# Minibinder mutants against a phosphoglycolate phosphatase-like protein

The target was a Parvibaculaceae protein annotated as similar to phosphoglycolate phosphatase, clustered with ribosomal large subunit pseudouridine synthase C.

Target sequence: MSLSFIVFDCDGTLVDSQHAITSAMVQAFEAHGHAPPSHHDILSVVGISLEPAIARLMPDHGAHVHGTLAETYKDVFSGMRASGDIGEYLYDGAHDAVTRLAGTEALLGVATGKSRRGAENVLKEHGLRDHFISVRTADDGPGKPHPHMLNLAMRDVGADPHETIMIGDTSYDMEMARAAGAGAVGVSWGYHTVDVLKQTGAHVVIDDFSALDHALAHVRRMMHEGKS

Starting binder sequence: MSPIEEMEELLKAFKEYFKLYKEAEDKEARNKLLEILLNIYKKFADIANEYADDEKIKEERDKLVKEMAREYLKVRKERLKSKQ

Predicted structure:
Amino acid sequence: MSLSFIVFDCDGTLVDSQHAITSAMVQAFEAHGHAPPSHHDILSVVGISLEPAIARLMPDHGAHVHGTLAETYKDVFSGMRASGDIGEYLYDGAHDAVTRLAGTEALLGVATGKSRRGAENVLKEHGLRDHFISVRTADDGPGKPHPHMLNLAMRDVGADPHETIMIGDTSYDMEMARAAGAGAVGVSWGYHTVDVLKQTGAHVVIDDFSALDHALAHVRRMMHEGKS
Amino acid sequence: MSPIEEMEELLKAFKEYFKLYKEAEDKEARNKLLEILLNIYKKFADIANEYADDEKIKEERDKLVKEMAREYLKVRKERLKSKQ
């Protein structure tokens, strides 16, 4: 009897936080006299750790500038949360999907580019935190697409890679999953395109959470039949 | 105390608190016991990951982790019954 371990990304997969993220990033850039990146460019780097994300948005500047912007971003985001205007809402079907899977034999986890505090706060605010036995974040070491975050999650529950499926919306999620030897389900409603998800290793891509159970069963069959 | 002995003690404590959880009828008591169970699991997992690269204990560590995950599933099944 094998384990079933299902790991979710947060931003762009469970939680629609694009306005909060873009607002905080724009404010951080402007606070330090830099022209802010486009909405599209900001969302393209969501999912990796904050400082590397800023480095990709500002390749012509050094680590000191990136670190300073990262600190301001975190301060802005904290202020938005403290005011109650954070604007992090669940995607349609996310609550139902997580709650239903929690009623099965599956173990549930989160692997997110958010900080631990941010991840804990948003999961608690939406009543989902207690469903996830493993929550791994940017604070746990090398971020996506490095497999470390997912490897830690698997170790939390004793799952092997072939027992594990990552669900995410970015190339960073797909690459992390494939580097860890896990299954990869892409979701089309987040920040990266379906073509990008497929090109970076998604076994399947779904258009809404109602298709999740069928996708999970399909990916498990692919992995057990020796298809990688 | 060795990491294996710590993990074994946490697993034992988890099983003991689960018995109390199953017997508790008061909602507030059950919520507190659930919080204790989840904290025990977290401490257990932190030890397992701290020693993840220790090849000398790998087989016993992995066995204990799988056993703890199975015990957690029993807790989750019990929790869902009470919500019905």
């Amino acid at each position: 009897m094998s384990l079933s371990f299902i790991v979710f990304d947060c931003d762009g997969t469970l939680v629609d936080s694009q306005h909060a993220i873009t607002s905080a990033m724009v404010q951080a850039f402007e606070a330090h006299g830099h022209a802010p990146p486009s909405h599209h460019d900001i969302l393209s780097v969501v999912g990796i750790s904050l400082e590397p994300a800023i480095a990709r948005l500002m390749p012509d500047h050094g680590a000191h500038v990136h670190g300073t912007l990262a600190e301001t971003y975190k301060d802005v985001f904290s202020g938005m949360r403290a005011s109650g205007d954070i604007g992090e809402y669940l995607y349609d079907g996310a609550h139902d999907a997580v709650t239903r899977l929690a009623g099965t034999e599956a173990l549930l986890g989160v692997a997110t580019g958010k900080s631990r505090r941010g991840a804990e706060n948003v999961l608690k605010e939406h009543g989902l935190r207690d469903h996830f036995i493993s929550v791994r974040t940017a604070d746990d070491g090398p971020g996506k697409p490095h497999p470390h975050m997912l490897n830690l999650a698997m170790r939390d529950v004793g799952a092997d890679p072939h027992e594990t499926i990552m669900i995410g919306d970015t190339s960073y999620d797909m690459e992390m999953a494939r580097a860890a030897g896990a299954g990869a389900v892409g979701v089309s409603w987040g920040y990266h395109t379906v073509d990008v998800l497929k090109q970076t290793g998604a076994h399947v891509v779904i258009d809404d959470f109602s298709a999740l159970d069928h996708a999970l069963a399909h990916v498990r069959r692919m992995m057990h039949e020796g298809k990688s | 105390m060795s990491p294996i002995e710590e993990m074994e003690e946490l697993l034992k404590a988890f099983k003991e608190y689960f018995k109390l959880y199953k017997e508790a009828e008061d909602k507030e008591a059950r919520n507190k016991l659930l919080e204790i169970l989840l904290n025990i699991y977290k401490k257990f997992a932190d030890i397992a990951n701290e020693y993840a690269d220790d090849e000398k204990i790998k087989e016993e560590r992995d066995k204990l982790v799988k056993e703890m995950a199975r015990e957690y599933l029993k807790v989750r099944k019990e929790r869902l019954k009470s919500k019905q």

All structures and binding outcomes came from computed predictions of the interface, not from measurements.

## Helix 2 and the far end of helix 3

The first mutant, p.Tyr41Glu, replaced a tyrosine that lay against target Ile133 and hydrogen-bonded to the Asp156 backbone. Predicted binding was weaker than that of the parent sequence, here the starting binder. No reliable complex emerged, but glutamate was probably a poor substitute for a ring beside isoleucine.

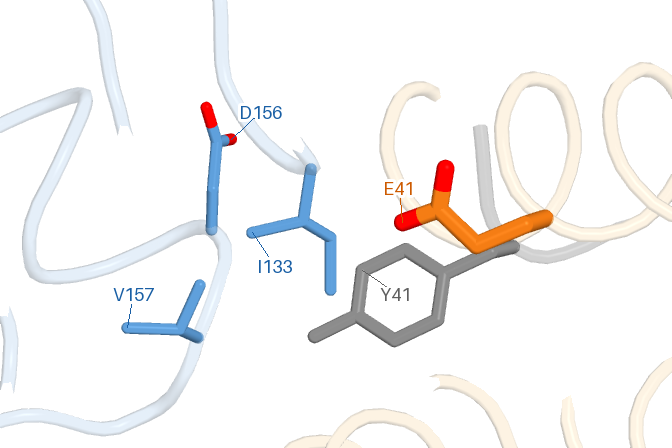
The p.Tyr41Glu change (old side chain gray, new orange) with target Ile133, Asp156 and Val157 (blue). Throughout, dashed lines are the polar contacts of just the one model drawn; only those that persist from model to model count as bonds in the text.

In p.Arg76Asn + p.Arg79His, the binder gave up Arg76, which hydrogen-bonded to the target backbone at Ala102, Thr104 and Ala106, and Arg79, which formed a salt bridge with target Asp130. With both changes applied, contact was expected to weaken. The pose was uncertain; the shorter side chains may have lacked reach, though neither could be blamed alone.

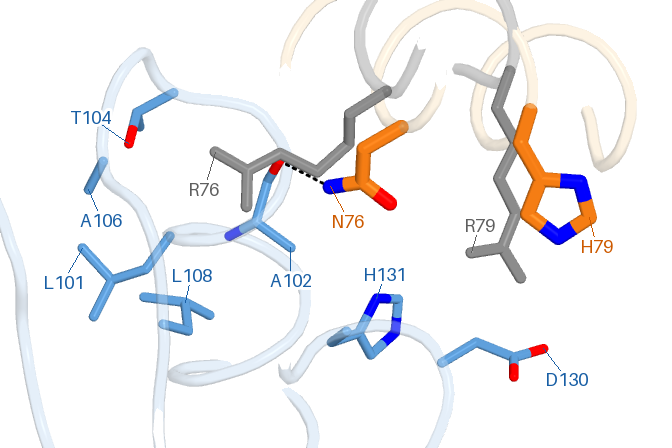
The p.Arg76Asn + p.Arg79His changes with target Ala102, Thr104, Ala106 and Asp130.

The p.Lys77Tyr change removed a salt bridge to target Glu105. This mutant was expected to fall short of the parent sequence in binding. It could not be placed with confidence, so a poor fit for the rigid ring remained conjecture.

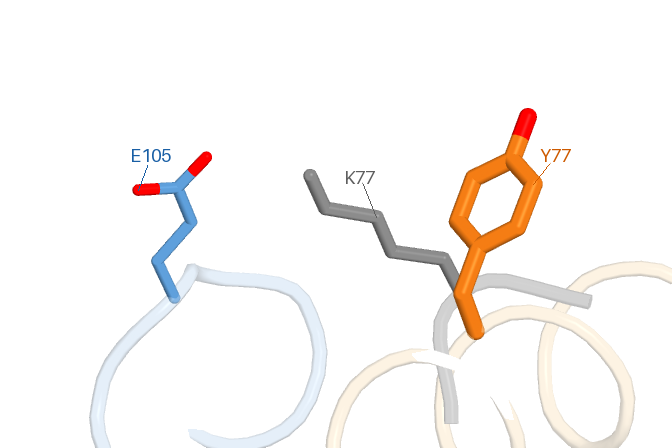
The p.Lys77Tyr change with target Glu105.

## Along helix 3

Binder Lys66 touched target Gly158 and paired with Glu163 before p.Lys66Arg. The mutant's affinity was estimated to be higher than that of the parent sequence, and the change was kept. Arginine preserved both contacts, reached target Leu3 and hydrogen-bonded to the Gly158 backbone. Its guanidinium group probably helped by serving a carboxylate and a backbone carbonyl at once.

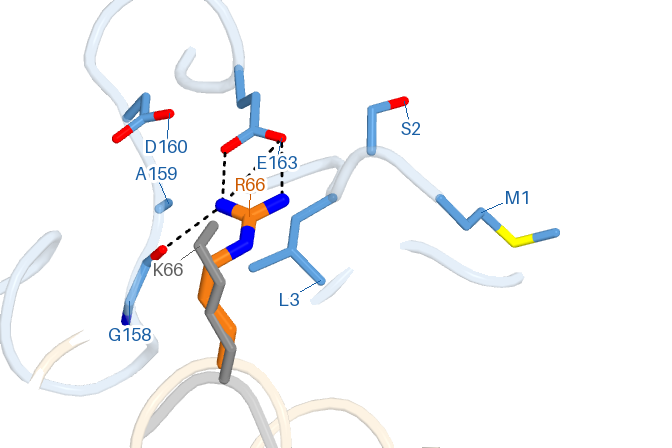
The p.Lys66Arg change with target Leu3, Gly158 and Glu163.

Next came p.Leu73Ile + p.Lys83Gln. Binder Leu73 rested on target Glu105 and Leu107, while Lys83 had no lasting partner. Modelled binding was stronger, and both changes entered the parent sequence. Ile73 touched the same residues and Gln83 stayed free, while binder Tyr41 lost its hydrogen bond and Val65 left target Gly158. These contacts did not explain the gain.

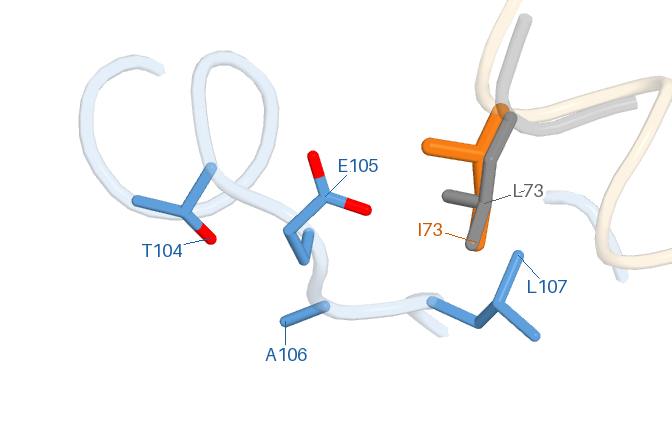
The p.Leu73Ile change with target Glu105 and Leu107.

The p.Leu80Ile change altered a leucine that now sat against target Ala102. Binding was expected to hold about steady, and the change was not kept. Ile80 retained Ala102, and both it and binder Arg76 reached target His131, apparently to little effect.

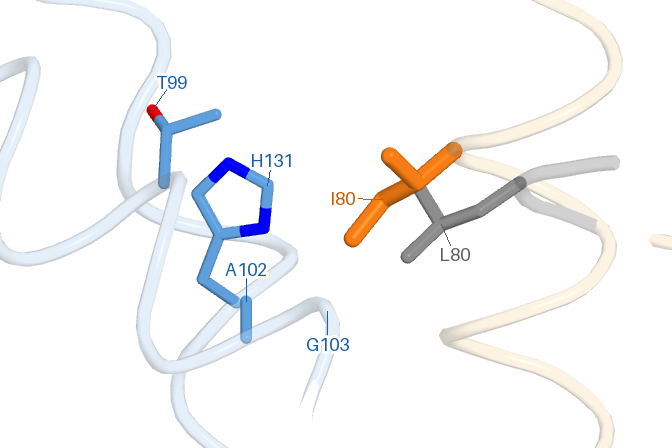
The p.Leu80Ile change with target Ala102 and His131.

## Around the target's N-terminus and Gly158 loop

The p.Arg66Trp + p.Ile73His mutant altered two sites. Binder Arg66 now hydrogen-bonded to the target's Met1 and Gly158 backbones, touched Leu3 and paired with Glu163; Ile73 lay on target Glu105 and Leu107. The mutant was expected to fall far short of the parent sequence in binding. Trp66 spread over target residues including Leu3, Phe5 and Val157, and His73 hydrogen-bonded to the backbone at Ala102, Thor104 and Ala106. These additions probably could not repay the lost salt bridge and the lost contacts of binder Tyr41 with target Ile133 and binder Arg70 with target Met1.

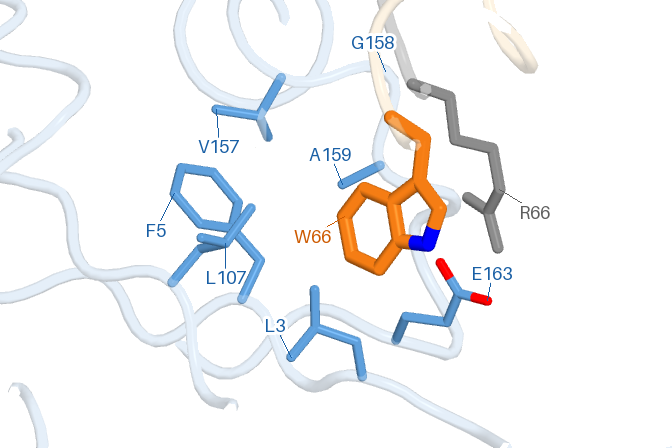
The p.Arg66Trp change with target Leu3, Phe5, Val157 and Glu163.

Before p.Val65Leu + p.Arg70Asn, binder Val65 touched target Val157, while Arg70 lay along target Met1 and Leu3, hydrogen-bonding to the Met1 backbone. Estimated affinity was lower than that of the parent sequence. Leu65 shifted to target Gly158, Asn70 touched Met1 without the bond, and binder Asp53 lost its salt bridge to target Arg155. Extra bulk at 65 or lost reach at 70 could have been responsible.

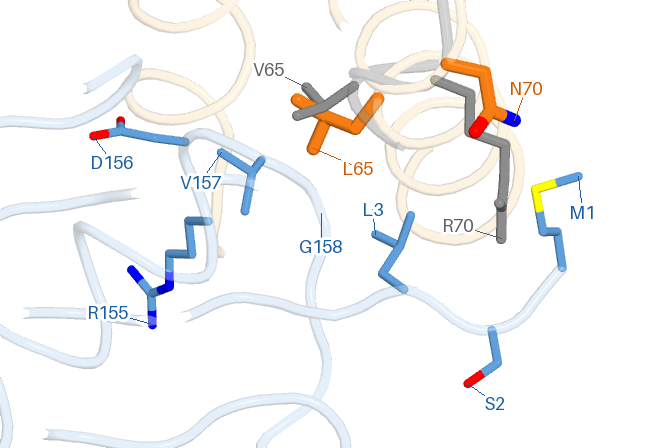
The p.Val65Leu + p.Arg70Asn changes with target Met1, Leu3, Val157 and Gly158.

In p.Arg66Asp + p.Ile73Val, the partner of target Glu163 became acidic and the residue on target Glu105 and Leu107 became smaller. Computed binding was weaker than that of the parent sequence. Asp66 only grazed the target's N-terminus, Val73 lost Leu107, and binder Tyr41 and Ala45 settled onto target Val157. Either change might have prompted this rearrangement.

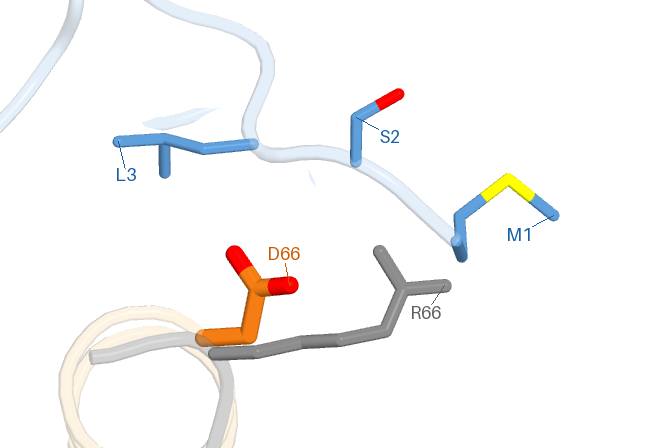
The p.Arg66Asp change with target Met1, Ser2 and Leu3, the old binder overlaid on the new pose.

The p.Arg66Glu + p.Arg70Tyr mutant replaced both arginines that held the target's Met1 backbone. With these changes, contact was predicted to weaken greatly. No dependable pose was found; lost hydrogen bonds and repulsion from target Glu163 were plausible causes.

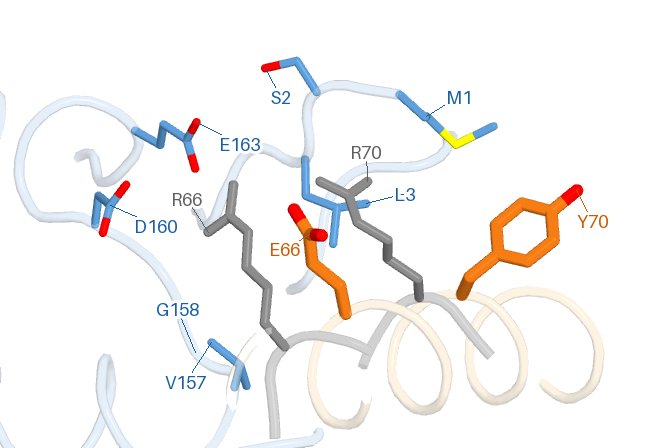
The p.Arg66Glu + p.Arg70Tyr changes with target Met1, Leu3 and Glu163.

On its own, p.Arg66Met put a long, neutral side chain in place of the arginine linking target Met1, Gly158 and Glu163. The mutant was expected to bind far less well than the parent sequence. Its placement was unresolved, but the result suggested that length could not replace charge and hydrogen bonding.

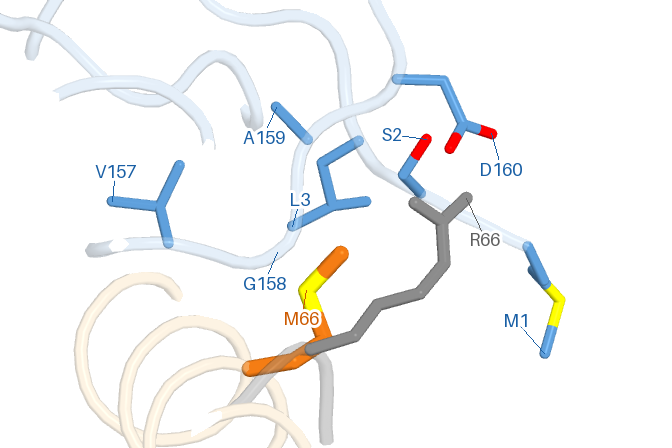
The p.Arg66Met change with target Met1, Leu3 and Gly158.

## The middle of helix 3

Binder Tyr72 leaned on target Ile133 before p.Tyr72Gln. Estimated affinity was close to that of the parent sequence, which was retained. Gln72 also met Ile133, suggesting that this contact did not need a ring.

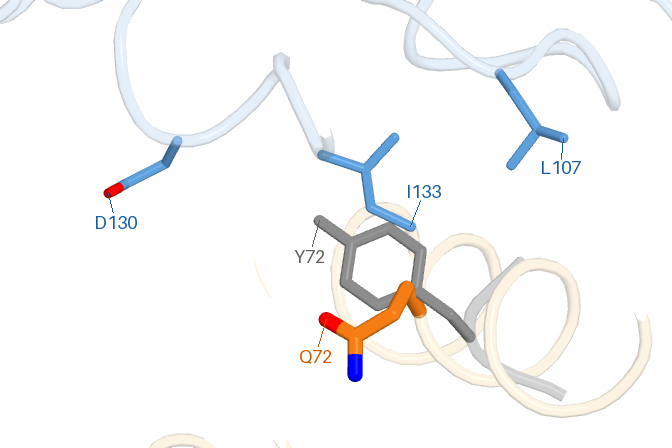
The p.Tyr72Gln change with target Leu107, Asp130 and Ile133.

The p.Val65Glu change introduced a charge where valine had touched target Val157. Predicted binding was far weaker than that of the parent sequence. Glu65 moved to target Gly158, and binder Ala69 also lost Val157. New polar contacts elsewhere apparently could not offset the disruption of this hydrophobic patch.

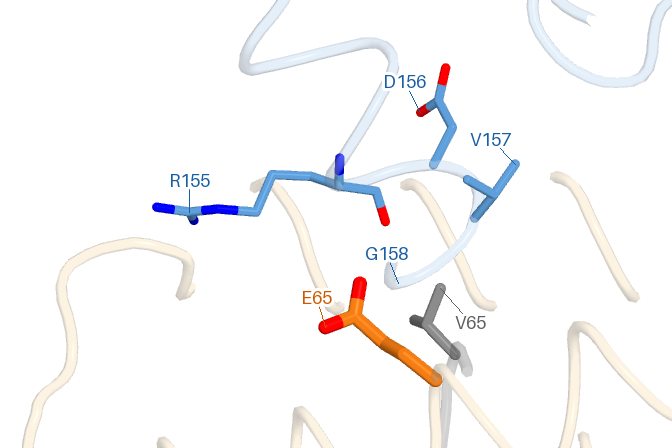
The p.Val65Glu change with target Asp156, Val157 and Gly158.

With p.Arg66Asn, a short amide replaced the arginine contacting target Met1, Leu3, Gly158 and Glu163. Binding was expected to weaken sharply. The complex was too uncertain to read, but asparagine presumably lacked the necessary reach and charge.

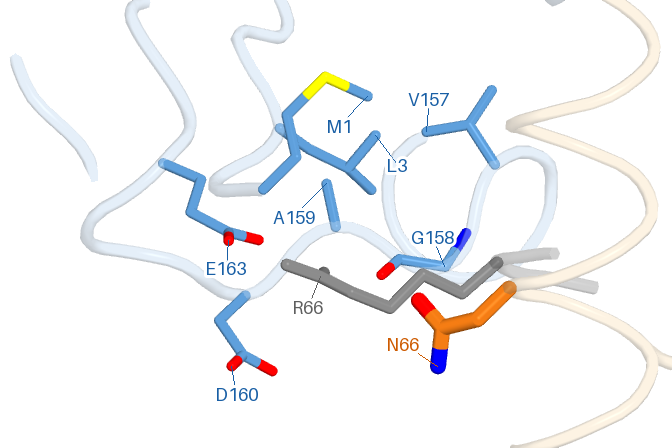
The p.Arg66Asn change with target Met1, Leu3, Gly158 and Glu163.

The p.Val65Tyr change exchanged the valine on target Val157 for an aromatic residue. The mutant was expected to trail the parent sequence in binding. Tyr65 touched target Val157 and Gly158 and hydrogen-bonded to the Arg155 and Asp156 backbones, but binder Ala52 and Asp53 lost Arg155. As with leucine and glutamate, a larger side chain seemed to unsettle neighbouring contacts.

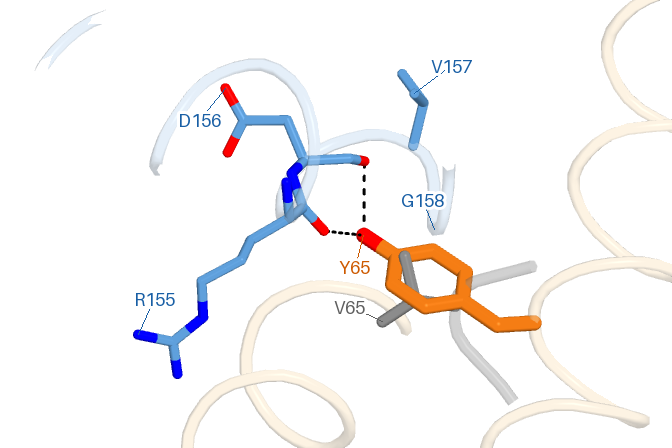
The p.Val65Tyr change with target Arg155, Asp156, Val157 and Gly158.

## The target's Ala102 to Ala106 segment

The p.Lys77Leu change replaced the lysine paired with target Glu105. Affinity was estimated to be higher than that of the parent sequence, and the change was carried forward. Leu77 nestled against target Gly103 and Thr104. Aliphatic packing probably suited this loop better than the salt bridge or the earlier tyrosine.

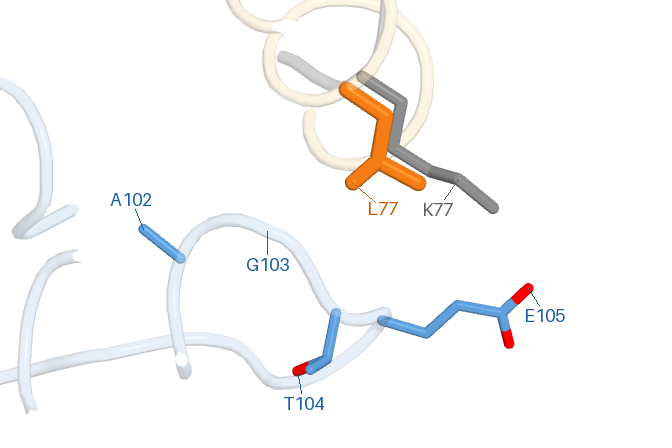
The p.Lys77Leu change with target Gly103, Thr104 and Glu105.

The p.Arg76Glu change reversed the charge of the residue hydrogen-bonded to target Ala102, Thr104 and Ala106. Modelled binding was far weaker than that of the parent sequence. Glu76 merely brushed target Asp130, likely because a carboxylate cannot donate hydrogen bonds to the loop's backbone carbonyls.

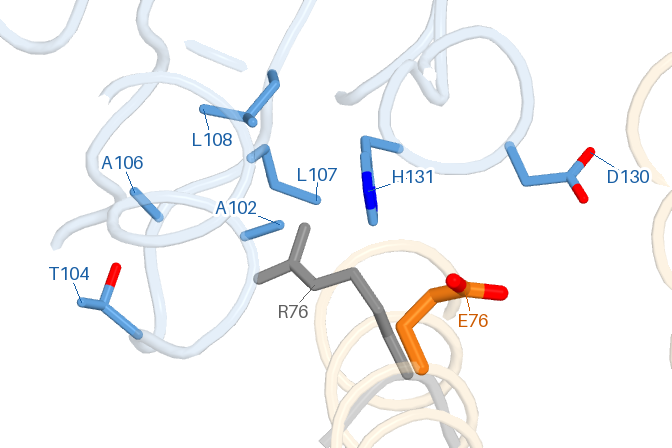
The p.Arg76Glu change with target Ala102, Thr104, Ala106 and Asp130.

## The whole interface

The best design carried p.Lys66Arg + p.Leu73Ile + p.Lys77Leu + p.Lys83Gln. Its interface was confidently modelled, and it was predicted to bind far better than the starting binder.

Final sequence: MSPIEEMEELLKAFKEYFKLYKEAEDKEARNKLLEILLNIYKKFADIANEYADDEKIKEERDKLVREMAREYIKVRLERLKSQQ

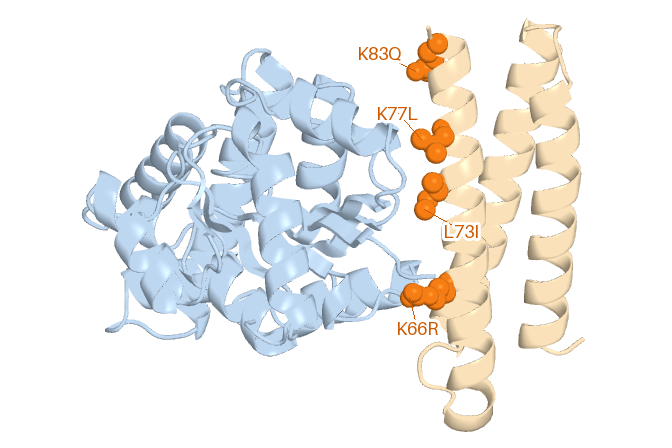
The final complex, with the target pale blue, the binder pale orange and side chains differing from the start as orange spheres.

The predictions favored binder arginines reaching the target's backbone: Arg66 at Met1 and Gly158, with a salt bridge to Glu163, and Arg76 at Ala102, Thor104 and Ala106. They also favored nonpolar packing, with binder Tyr41 on target Ile133, a small Val65 on Val157, and Leu77 on Gly103 and Thor104. Binder Arg70, Ile73 and Arg79 belonged to the favored interface, but their positions were never changed alone. Positions 72 and 80 each tolerated the substitution tried.

The predictions disfavored glutamate at binder positions 41, 65 and 76, neutral or acidic residues at 66, added bulk at 65 and tyrosine at 77. New contacts tended not to help when they displaced established ones.